# Nanobody mutations against a polymer-forming cytoskeletal protein

The nanobody (VHH) covered a face of neighbouring β-strands on a polymer-forming cytoskeletal protein from Spirochaetota, a surface mixing methionine and glycine with acidic residues and lysines. All structures and binding effects here were computed and would need experimental confirmation.

Target: MKEEKMSITNLEQDVLFKGKLKFKDTILSVKGKIEGVVESQNGKVIVENEGSIEGMMKSEVFENHGLFKGDAEIYKDCTLFSGSKIDGKIKVKSIMVEKGAVLNGTCQMEK

Starting nanobody: QVQLQESGGGLVQAGGSLRLSCAASGNTDGISSMGWYRQAPGKEREFVAGIYRSVTEYADSVKGRFTISRDNAKNTVYLQMNSLKPEDTAVYYCAAYDFLDDYEYWGQGTQVTVSS

Predicted starting complex, target first:
């Protein structure tokens, strides 16, 4: 059984963050808006329904329920949920796309 | 491979204006951001301006005087330089960054000389 990550950093809905956000192996939940760079070594990024990221991102796991615009590398699992949108380029090892999700751009699979 | 070609440099009097251009060619689909750096003799190369999608960034020393813009149809980035000062004298380099492959591309540079 894989170790579950219990710590969550929440960027609330009324927050606009501009800059670079780095973390190691916890969960970042985005309900607001990030403009910039998000990087984690073994962490998880969740963009919630009303949330968005515009910029560059690297993480181990990415779950998108909202909007991502830019360039991303996801080292393990990327999930695009119904109603979500990606506009840009992603590089992933594994991707699951729910019916109704939109990927406008490119998806490059890692071997 | 990406090739970057700068143009628009030259000699201008203080208070004048110049517009630099940088055309990207080759496999440009991987480029995430583009920008300008400059290097005066005996100094380290320093950031001037950058652009990534709709987001722009400027060094404090050029804010309000320089404007970066991008023509995606031509794969070209511009640097409009107004109210030029002698301290703006430098070789200006175009740079492009491929975030996913973590690779930087550099132009050959174009000389800007601002006389008093």
């Amino acid at each position: 059984m894989k170790e579950e990550k219990m710590s969550i950093t929440n960027l609330e809905q009324d927050v606009l963050f501009k800059g670079k956000l780095k973390f190691k192996d916890t969960i970042l939940s985005v309900k607001g808006k990030i403009e910039g760079v998000v990087e984690s070594q073994n962490g998880k990024v969740i963009v919630e329904n009303e949330g968005s990221i515009e910029g560059m991102m690297k993480s181990e796991v990415f779950e998108n329920h909202g909007l991502f615009k830019g360039d991303a590398e996801i080292y393990k699992d990327c999930t695009l949920f119904s109603g979500s949108k990606i506009d840009g380029k992603i590089k992933v090892k594994s991707i699951m796309v729910e019916k109704g999700a939109v990927l406008n751009g490119t998806c490059q699979m890692e071997k | 491979q990406v090739q970057l070609q700068e143009s628009g440099g030259g000699l201008v009097q203080a208070g004048g204006s110049l517009r630099l251009s940088c055309a990207a060619s080759g496999n440009t689909d991987g480029i995430s951001s583009m920008g300008w750096y400059r290097q005066a003799p005996g100094k380290e190369r320093e950031f001037v301006a950058g652009i990534y999608r709709s987001v722009t960034e400027y060094a404090d020393s050029v804010k309000g005087r320089f404007t970066i813009s991008r023509d995606n149809a031509k794969n070209t980035v511009y640097l409009q330089m107004n109210s030029l000062k002698p301290e703006d004298t430098a070789v200006y380099y175009c740079a492009a960054y491929d975030f996913l492959d973590d690779y930087e591309y550099w132009g050959q540079g174009t000389q800007v000389t601002v006389s008093s």

Numbering is sequential along each chain, not by an antibody scheme. Initially, binder S32 and Y52 hydrogen-bonded to target D71, while binder R53 and S54 engaged target E54. In CDR3, F99 and L100 lay against the strands and D101 paired with target K91.

## 1. S32D+F99M+L100S

If tested, S32D+F99M+L100S should come out behind the starting design, which remained the current lead. No reliable pose emerged. Aspartate in CDR1 may have repelled target D71, the partner of binder S32, while CDR3 gave up an aromatic ring and a leucine. These effects could not be separated.

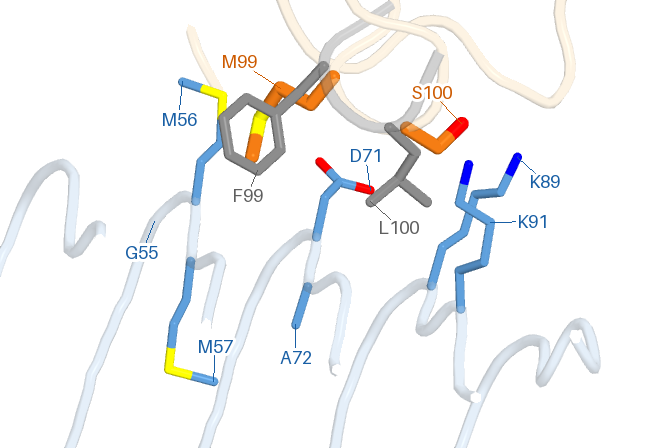
F99M+L100S laid onto the earlier pose near target M56, D71 and K91, with old side chains gray, new ones orange and target residues blue. Throughout, dashed lines are the polar contacts of just the one model drawn; some don't hold up in repeat predictions, and the text doesn't count them.

## 2. Y52V

Predicted affinity after Y52V in CDR2 was about unchanged, and the mutation was not kept. Valine still covered target G55 and M56 but lost tyrosine's hydrogen bonds to G55 and D71, while binder V55 gained contact with target E54. Those bonds apparently added little net benefit.

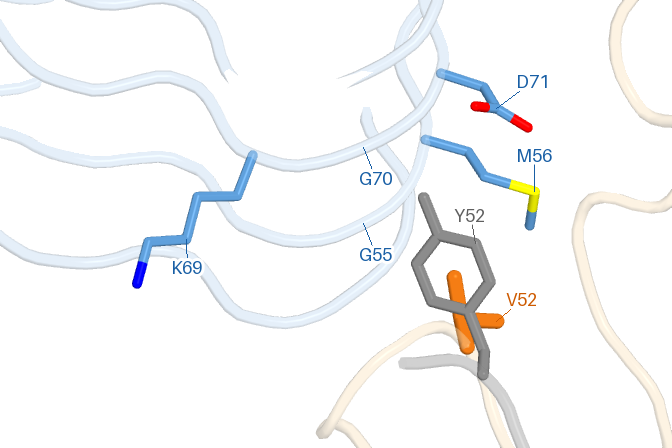
Y52V beside target G55, M56 and D71.

## 3. Y97L

Y97L in CDR3 was predicted to give a better binder and became the current lead. Tyrosine had made no steady contact, and leucine only grazed target M56, so the benefit may have been indirect. Binder D102 gained a salt bridge to target K58, and binder F99 exchanged contact with target D71 for E39.

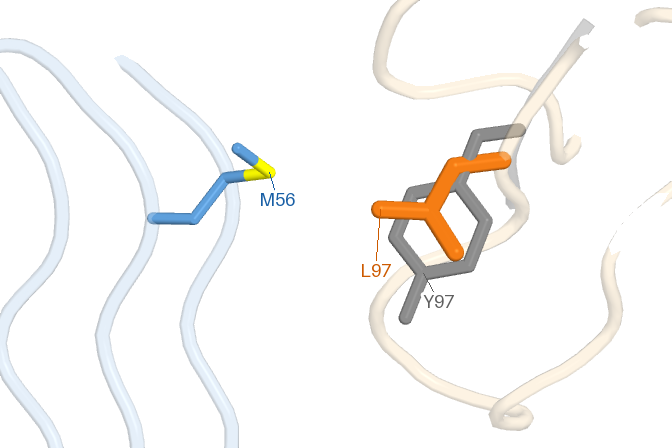
Y97L beside target M56.

## 4. F99W

Modelled binding by the F99W variant trailed far behind the current lead's. In CDR3, phenylalanine had rested against target E39, M56, M57 and K58. The variant could not be placed reliably; the larger indole may have fitted poorly in this background.

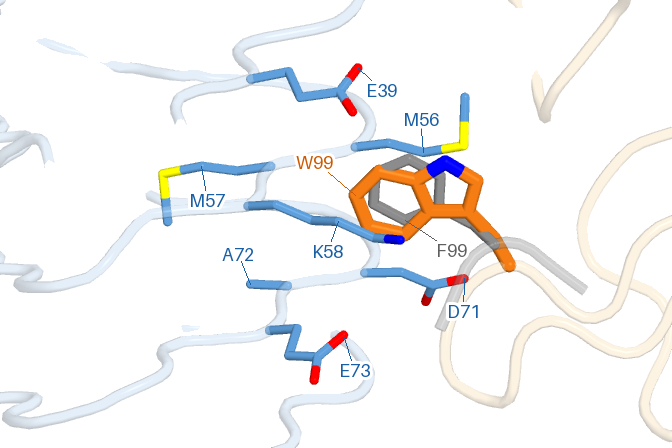
F99W near target E39, M56, M57 and K58.

## 5. S33R

In a test, S33R in CDR1 should come out about level with the current lead; it was not retained. Like serine, arginine only brushed target M56, and it found no charged partner. Binder S54 gained a backbone hydrogen bond to target E54, while binder Y52 and F99 lost packing against target D71 and E39, respectively.

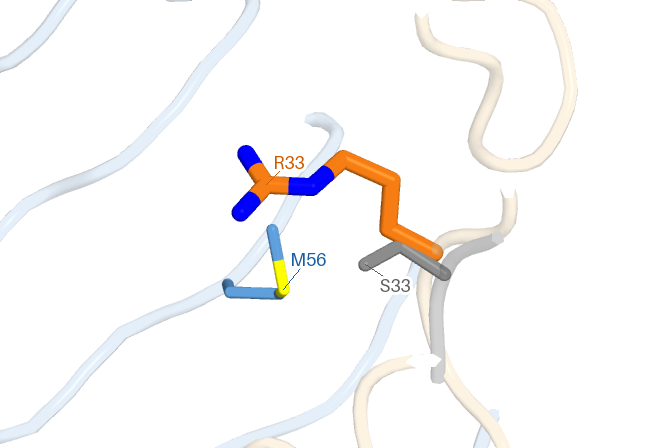
S33R beside target M56.

## 6. G30E+V55R+D101E

Computed affinity after G30E+V55R+D101E was greatly reduced. Binder G30 had skimmed target K89, V55 had leaned on target E54, and D101 had paired with target K91. Lost CDR1 flexibility, added CDR2 bulk or a longer CDR3 acid could have contributed, but there was no dependable pose to examine.

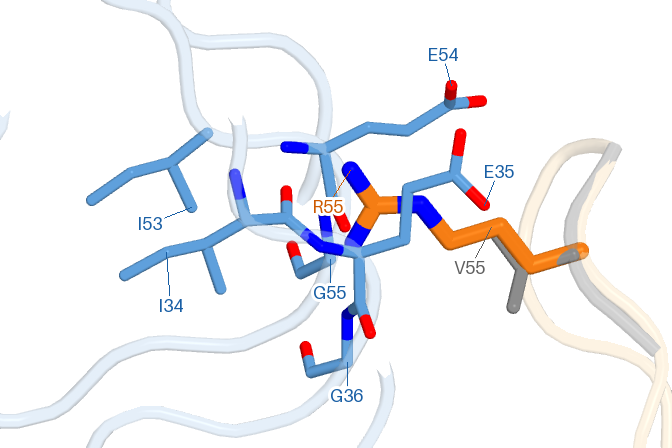
V55R laid onto the earlier pose near target E35, G36 and E54.

## 7. F99N+L100V+D101G

F99N+L100V+D101G was predicted to be a far worse binder and had no convincing bound structure. CDR3 lost the ring covering target M56 through K58, shortened the side chain over target D71 through E73, and dropped the charge facing target K91. Any of these could have mattered.

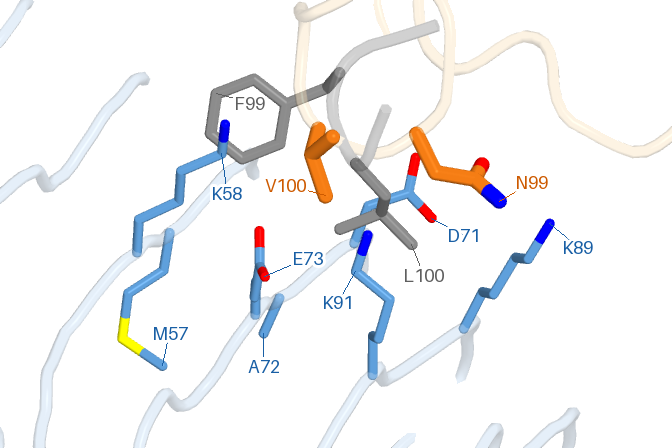
F99N+L100V laid onto the earlier pose near target M57, K58, D71 and E73.

## 8. G30K+S32Y+F99I

Predicted binding by G30K+S32Y+F99I fell far short of the current lead's, and its placement was uncertain. Possible causes included a new lysine near target K89, a bulky ring where serine had bonded to target D71, and lost aromatic packing in CDR3.

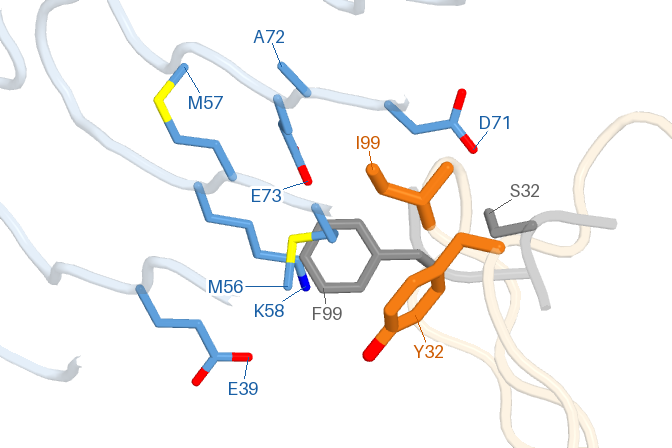
S32Y+F99I near target M56, K58 and D71.

## 9. Y52I

If tested, Y52I should come out ahead of the current lead, and it was carried forward with Y97L. Isoleucine gave up tyrosine's hydrogen bonds but still covered target G55 and M56, and binder S32 and L97 now also settled against that methionine. Since valine had been neutral in the starting background, isoleucine's extra carbon may have improved the nonpolar fit.

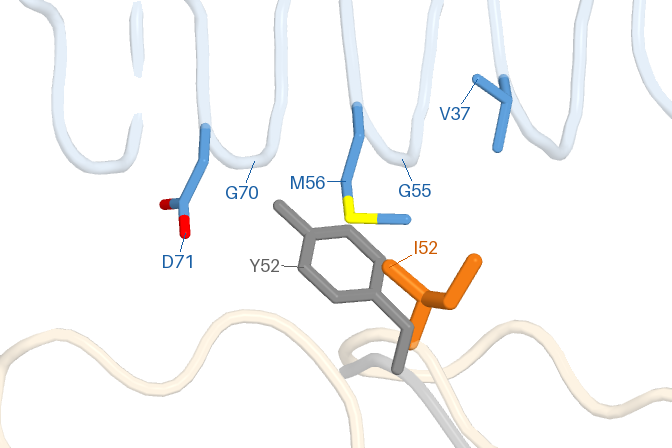
Y52I near target V37, G55 and M56.

## 10. F99W

Predicted affinity after F99W, now alongside binder I52, was reduced. Tryptophan kept most of phenylalanine's packing, traded target E39 for D71, and added a hydrogen bond to the backbone of target M57. These contacts did not explain the decline.

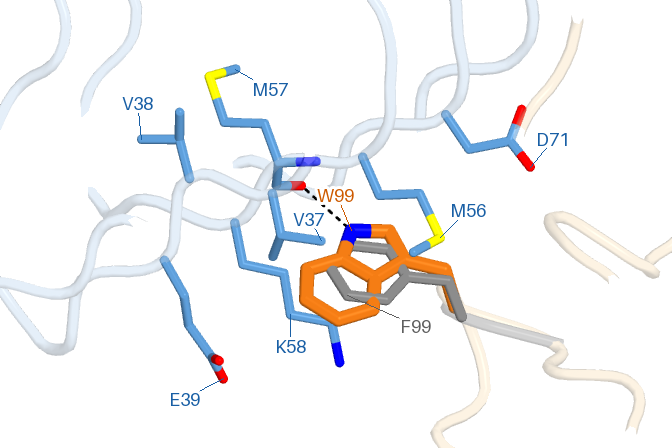
F99W near target V37, E39, M57 and D71.

## 11. S32G

S32G in CDR1 was computed to be a far worse binder, with no trustworthy pose. Serine had touched target M56 and hydrogen-bonded to target D71. Removing its side chain probably sacrificed both interactions and may have loosened the loop.

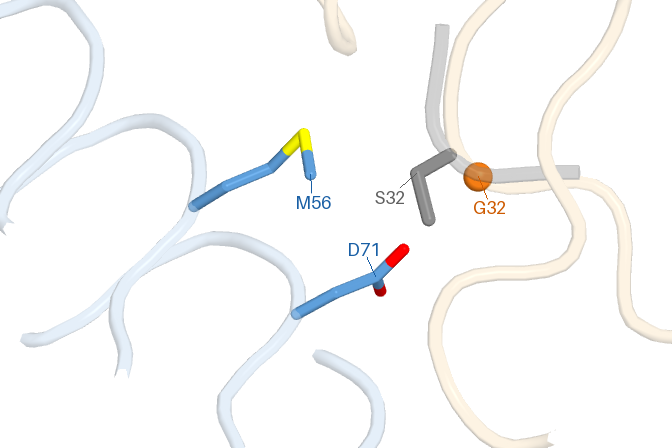
S32G beside target M56 and D71.

## 12. S33P

Modelled binding by S33P lagged far behind the current lead's, and no clear binding mode emerged. Serine had only grazed target M56, so lost contact was an unlikely cause. Proline, which restricts the backbone and lacks an amide hydrogen, may have distorted the end of CDR1.

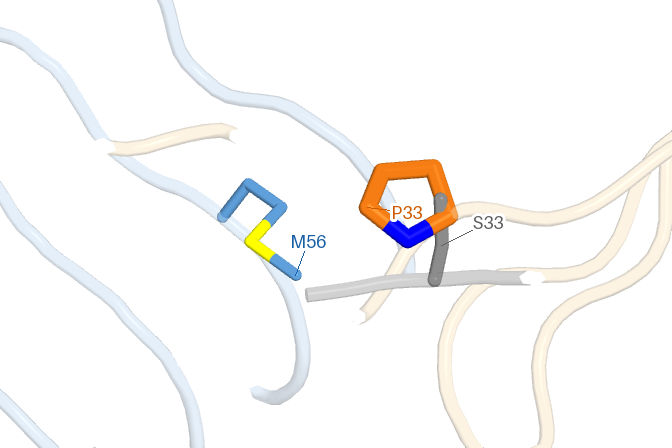
S33P beside target M56.

## 13. V55Y+L97I+L100Q

In a test, V55Y+L97I+L100Q should finish behind the current lead. Binder Y55 kept target E35 but exchanged E54 for G19 and G36, and binder E57 gained a salt bridge to target K20. However, binder I97 left target M56, Q100 lost leucine's packing, and S32 and R53 lost their bonds to target D71 and D87. Gains at the edge apparently did not offset losses in the centre.

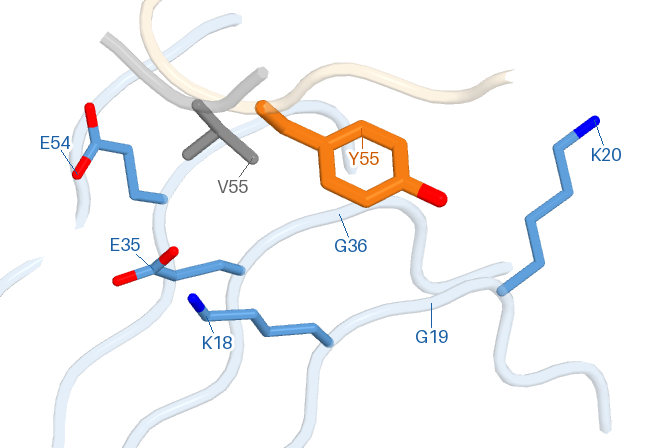
V55Y near target G19, E35, G36 and E54.

## 14. R53Q

Computed affinity after R53Q in CDR2 was essentially unchanged, so arginine stayed. Glutamine lost the current lead's salt bridge to target D87 but still lay along target K69 and G70 and added contact with E54. Positive charge therefore seemed dispensable here.

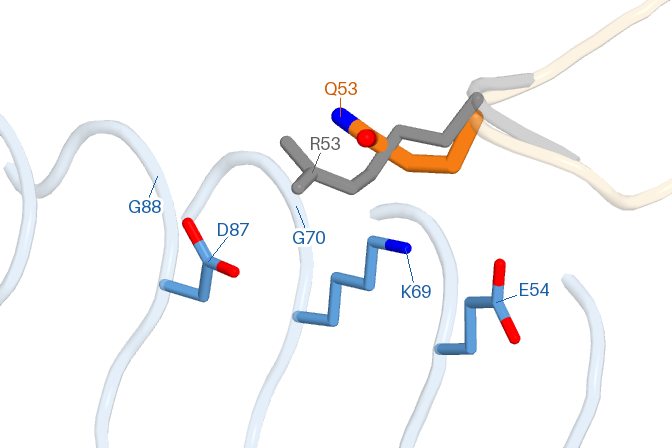
R53Q near target E54, K69, G70 and D87.

## 15. S33L

S33L was predicted to give a worse binder. Leucine made no steady contact from CDR1, while binder L97 lost target M56 and binder F99 lost target E39. Its branched shape may have disturbed CDR3; size alone was an unlikely cause, because the longer, flexible arginine had been tolerated.

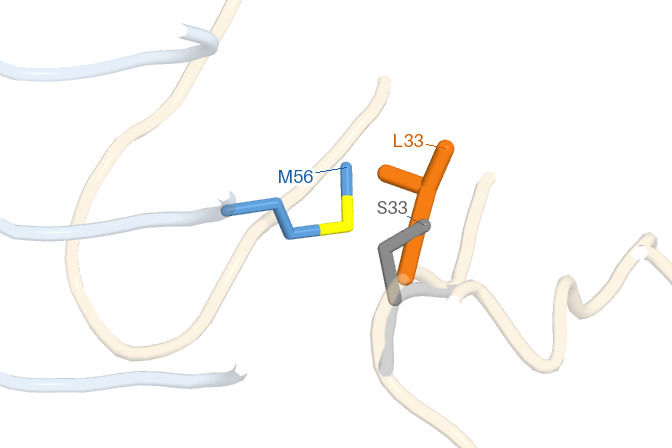
S33L beside target M56.

## 16. D29R+L97A+D102A

Predicted binding by D29R+L97A+D102A was far weaker than the current lead's, and the pose was unresolved. The CDR3 alanines removed side chains that had met target M56 and K58, while D29R reversed a CDR1 charge near target K89. No single mutation could be blamed.

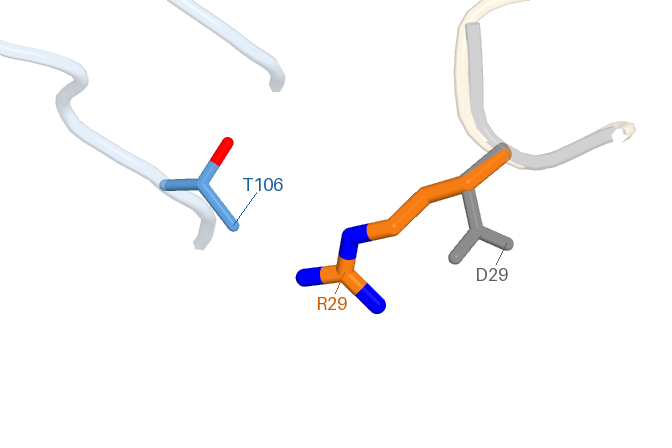
D29R laid onto the earlier pose near target T106.

## 17. D29V+I31W+R53H

If tested, D29V+I31W+R53H should come out far behind the current lead. Binder D29 and I31 had only brushed the target, while R53 had paired with target D87. No reliable pose showed the cause, though tryptophan may have crowded CDR1, or histidine may have fitted less well than arginine or glutamine.

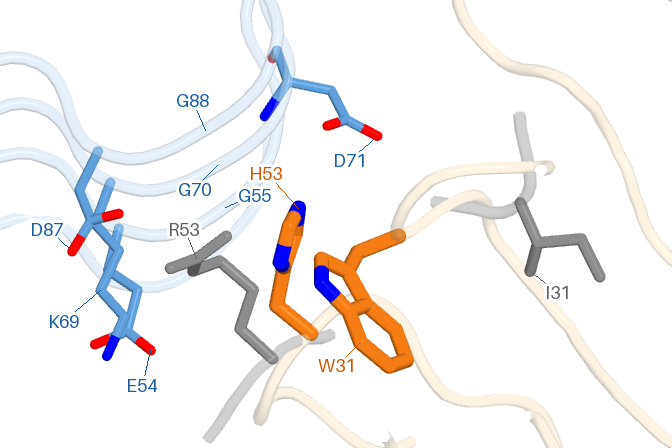
I31W+R53H near target K69, G70, D71 and D87.

## 18. S33A+E57L+F99W

Predicted affinity after S33A+E57L+F99W was greatly improved, making this variant the current lead. Alanine rested on target M56, which serine had only grazed. In CDR2, leucine met target K18 where glutamate had lacked a steady partner, plausibly using the lysine's nonpolar stem. Binder I52 also reached target G36, although binder D102 came near the like-charged target E73.

Binder W99 made the same contacts as in variant 10, including the hydrogen bond to the target M57 backbone. Because F99W alone had twice been unfavourable, the accompanying mutations presumably either accommodated it or outweighed its cost.

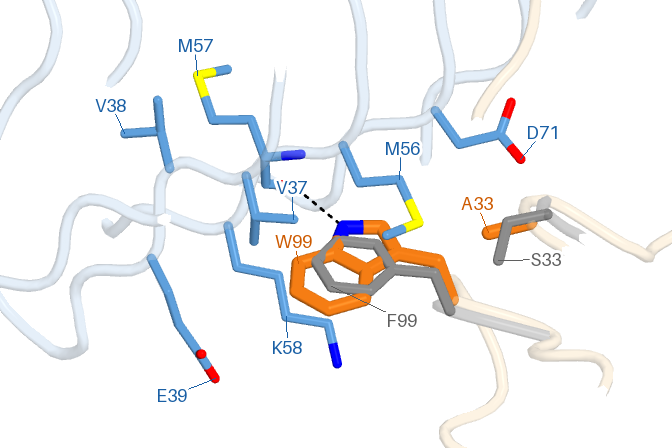
S33A+F99W near target V37, M56, M57 and K58.

## 19. L100I

L100I in CDR3 was predicted to be a far worse binder and could not be positioned with confidence. Leucine had fitted against target D71, A72, E73, K89 and K91, with its backbone hydrogen-bonded to K91. Isoleucine branches closer to the backbone, which may have spoiled that fit.

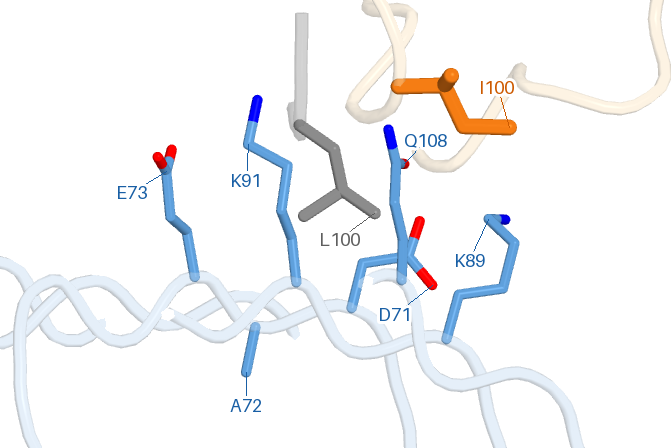
L100I laid onto the earlier pose near target D71, A72, E73, K89 and K91.

## Final design and target preferences

Variant 18 was the best overall, with a confidently modelled interface and far better predicted binding than the start. It carried S33A+Y52I+E57L+Y97L+F99W.

Final nanobody: QVQLQESGGGLVQAGGSLRLSCAASGNTDGISAMGWYRQAPGKEREFVAGIIRSVTLYADSVKGRFTISRDNAKNTVYLQMNSLKPEDTAVYYCAALDWLDDYEYWGQGTQVTVSS

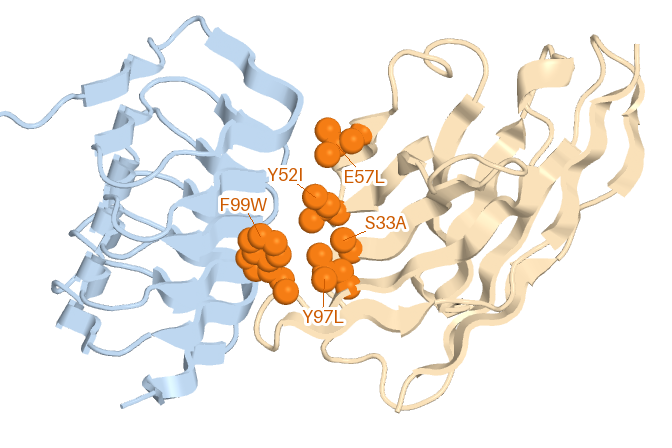
The final complex, with the target pale blue, the binder pale orange and side chains that differ from the start as orange spheres.

The predictions favoured a nonpolar cluster around target M56, with binder I52, L97 and an aromatic residue at 99. Tryptophan was favoured there only in combination with A33 and L57, whose individual contributions remained unknown. Single mutations also supported keeping serine at binder position 32 to bond with target D71, and leucine at 100 to lie across target D71 through E73.

Around this core, the favoured design paired binder D101 and D102 with target K91 and K58, and binder S54 with target E54, though none of these was varied alone. Binder position 53 accepted arginine or glutamine. The predictions argued against glycine at 32, proline or leucine at 33, isoleucine at 100, and combinations that stripped CDR3 of its nonpolar and acidic side chains.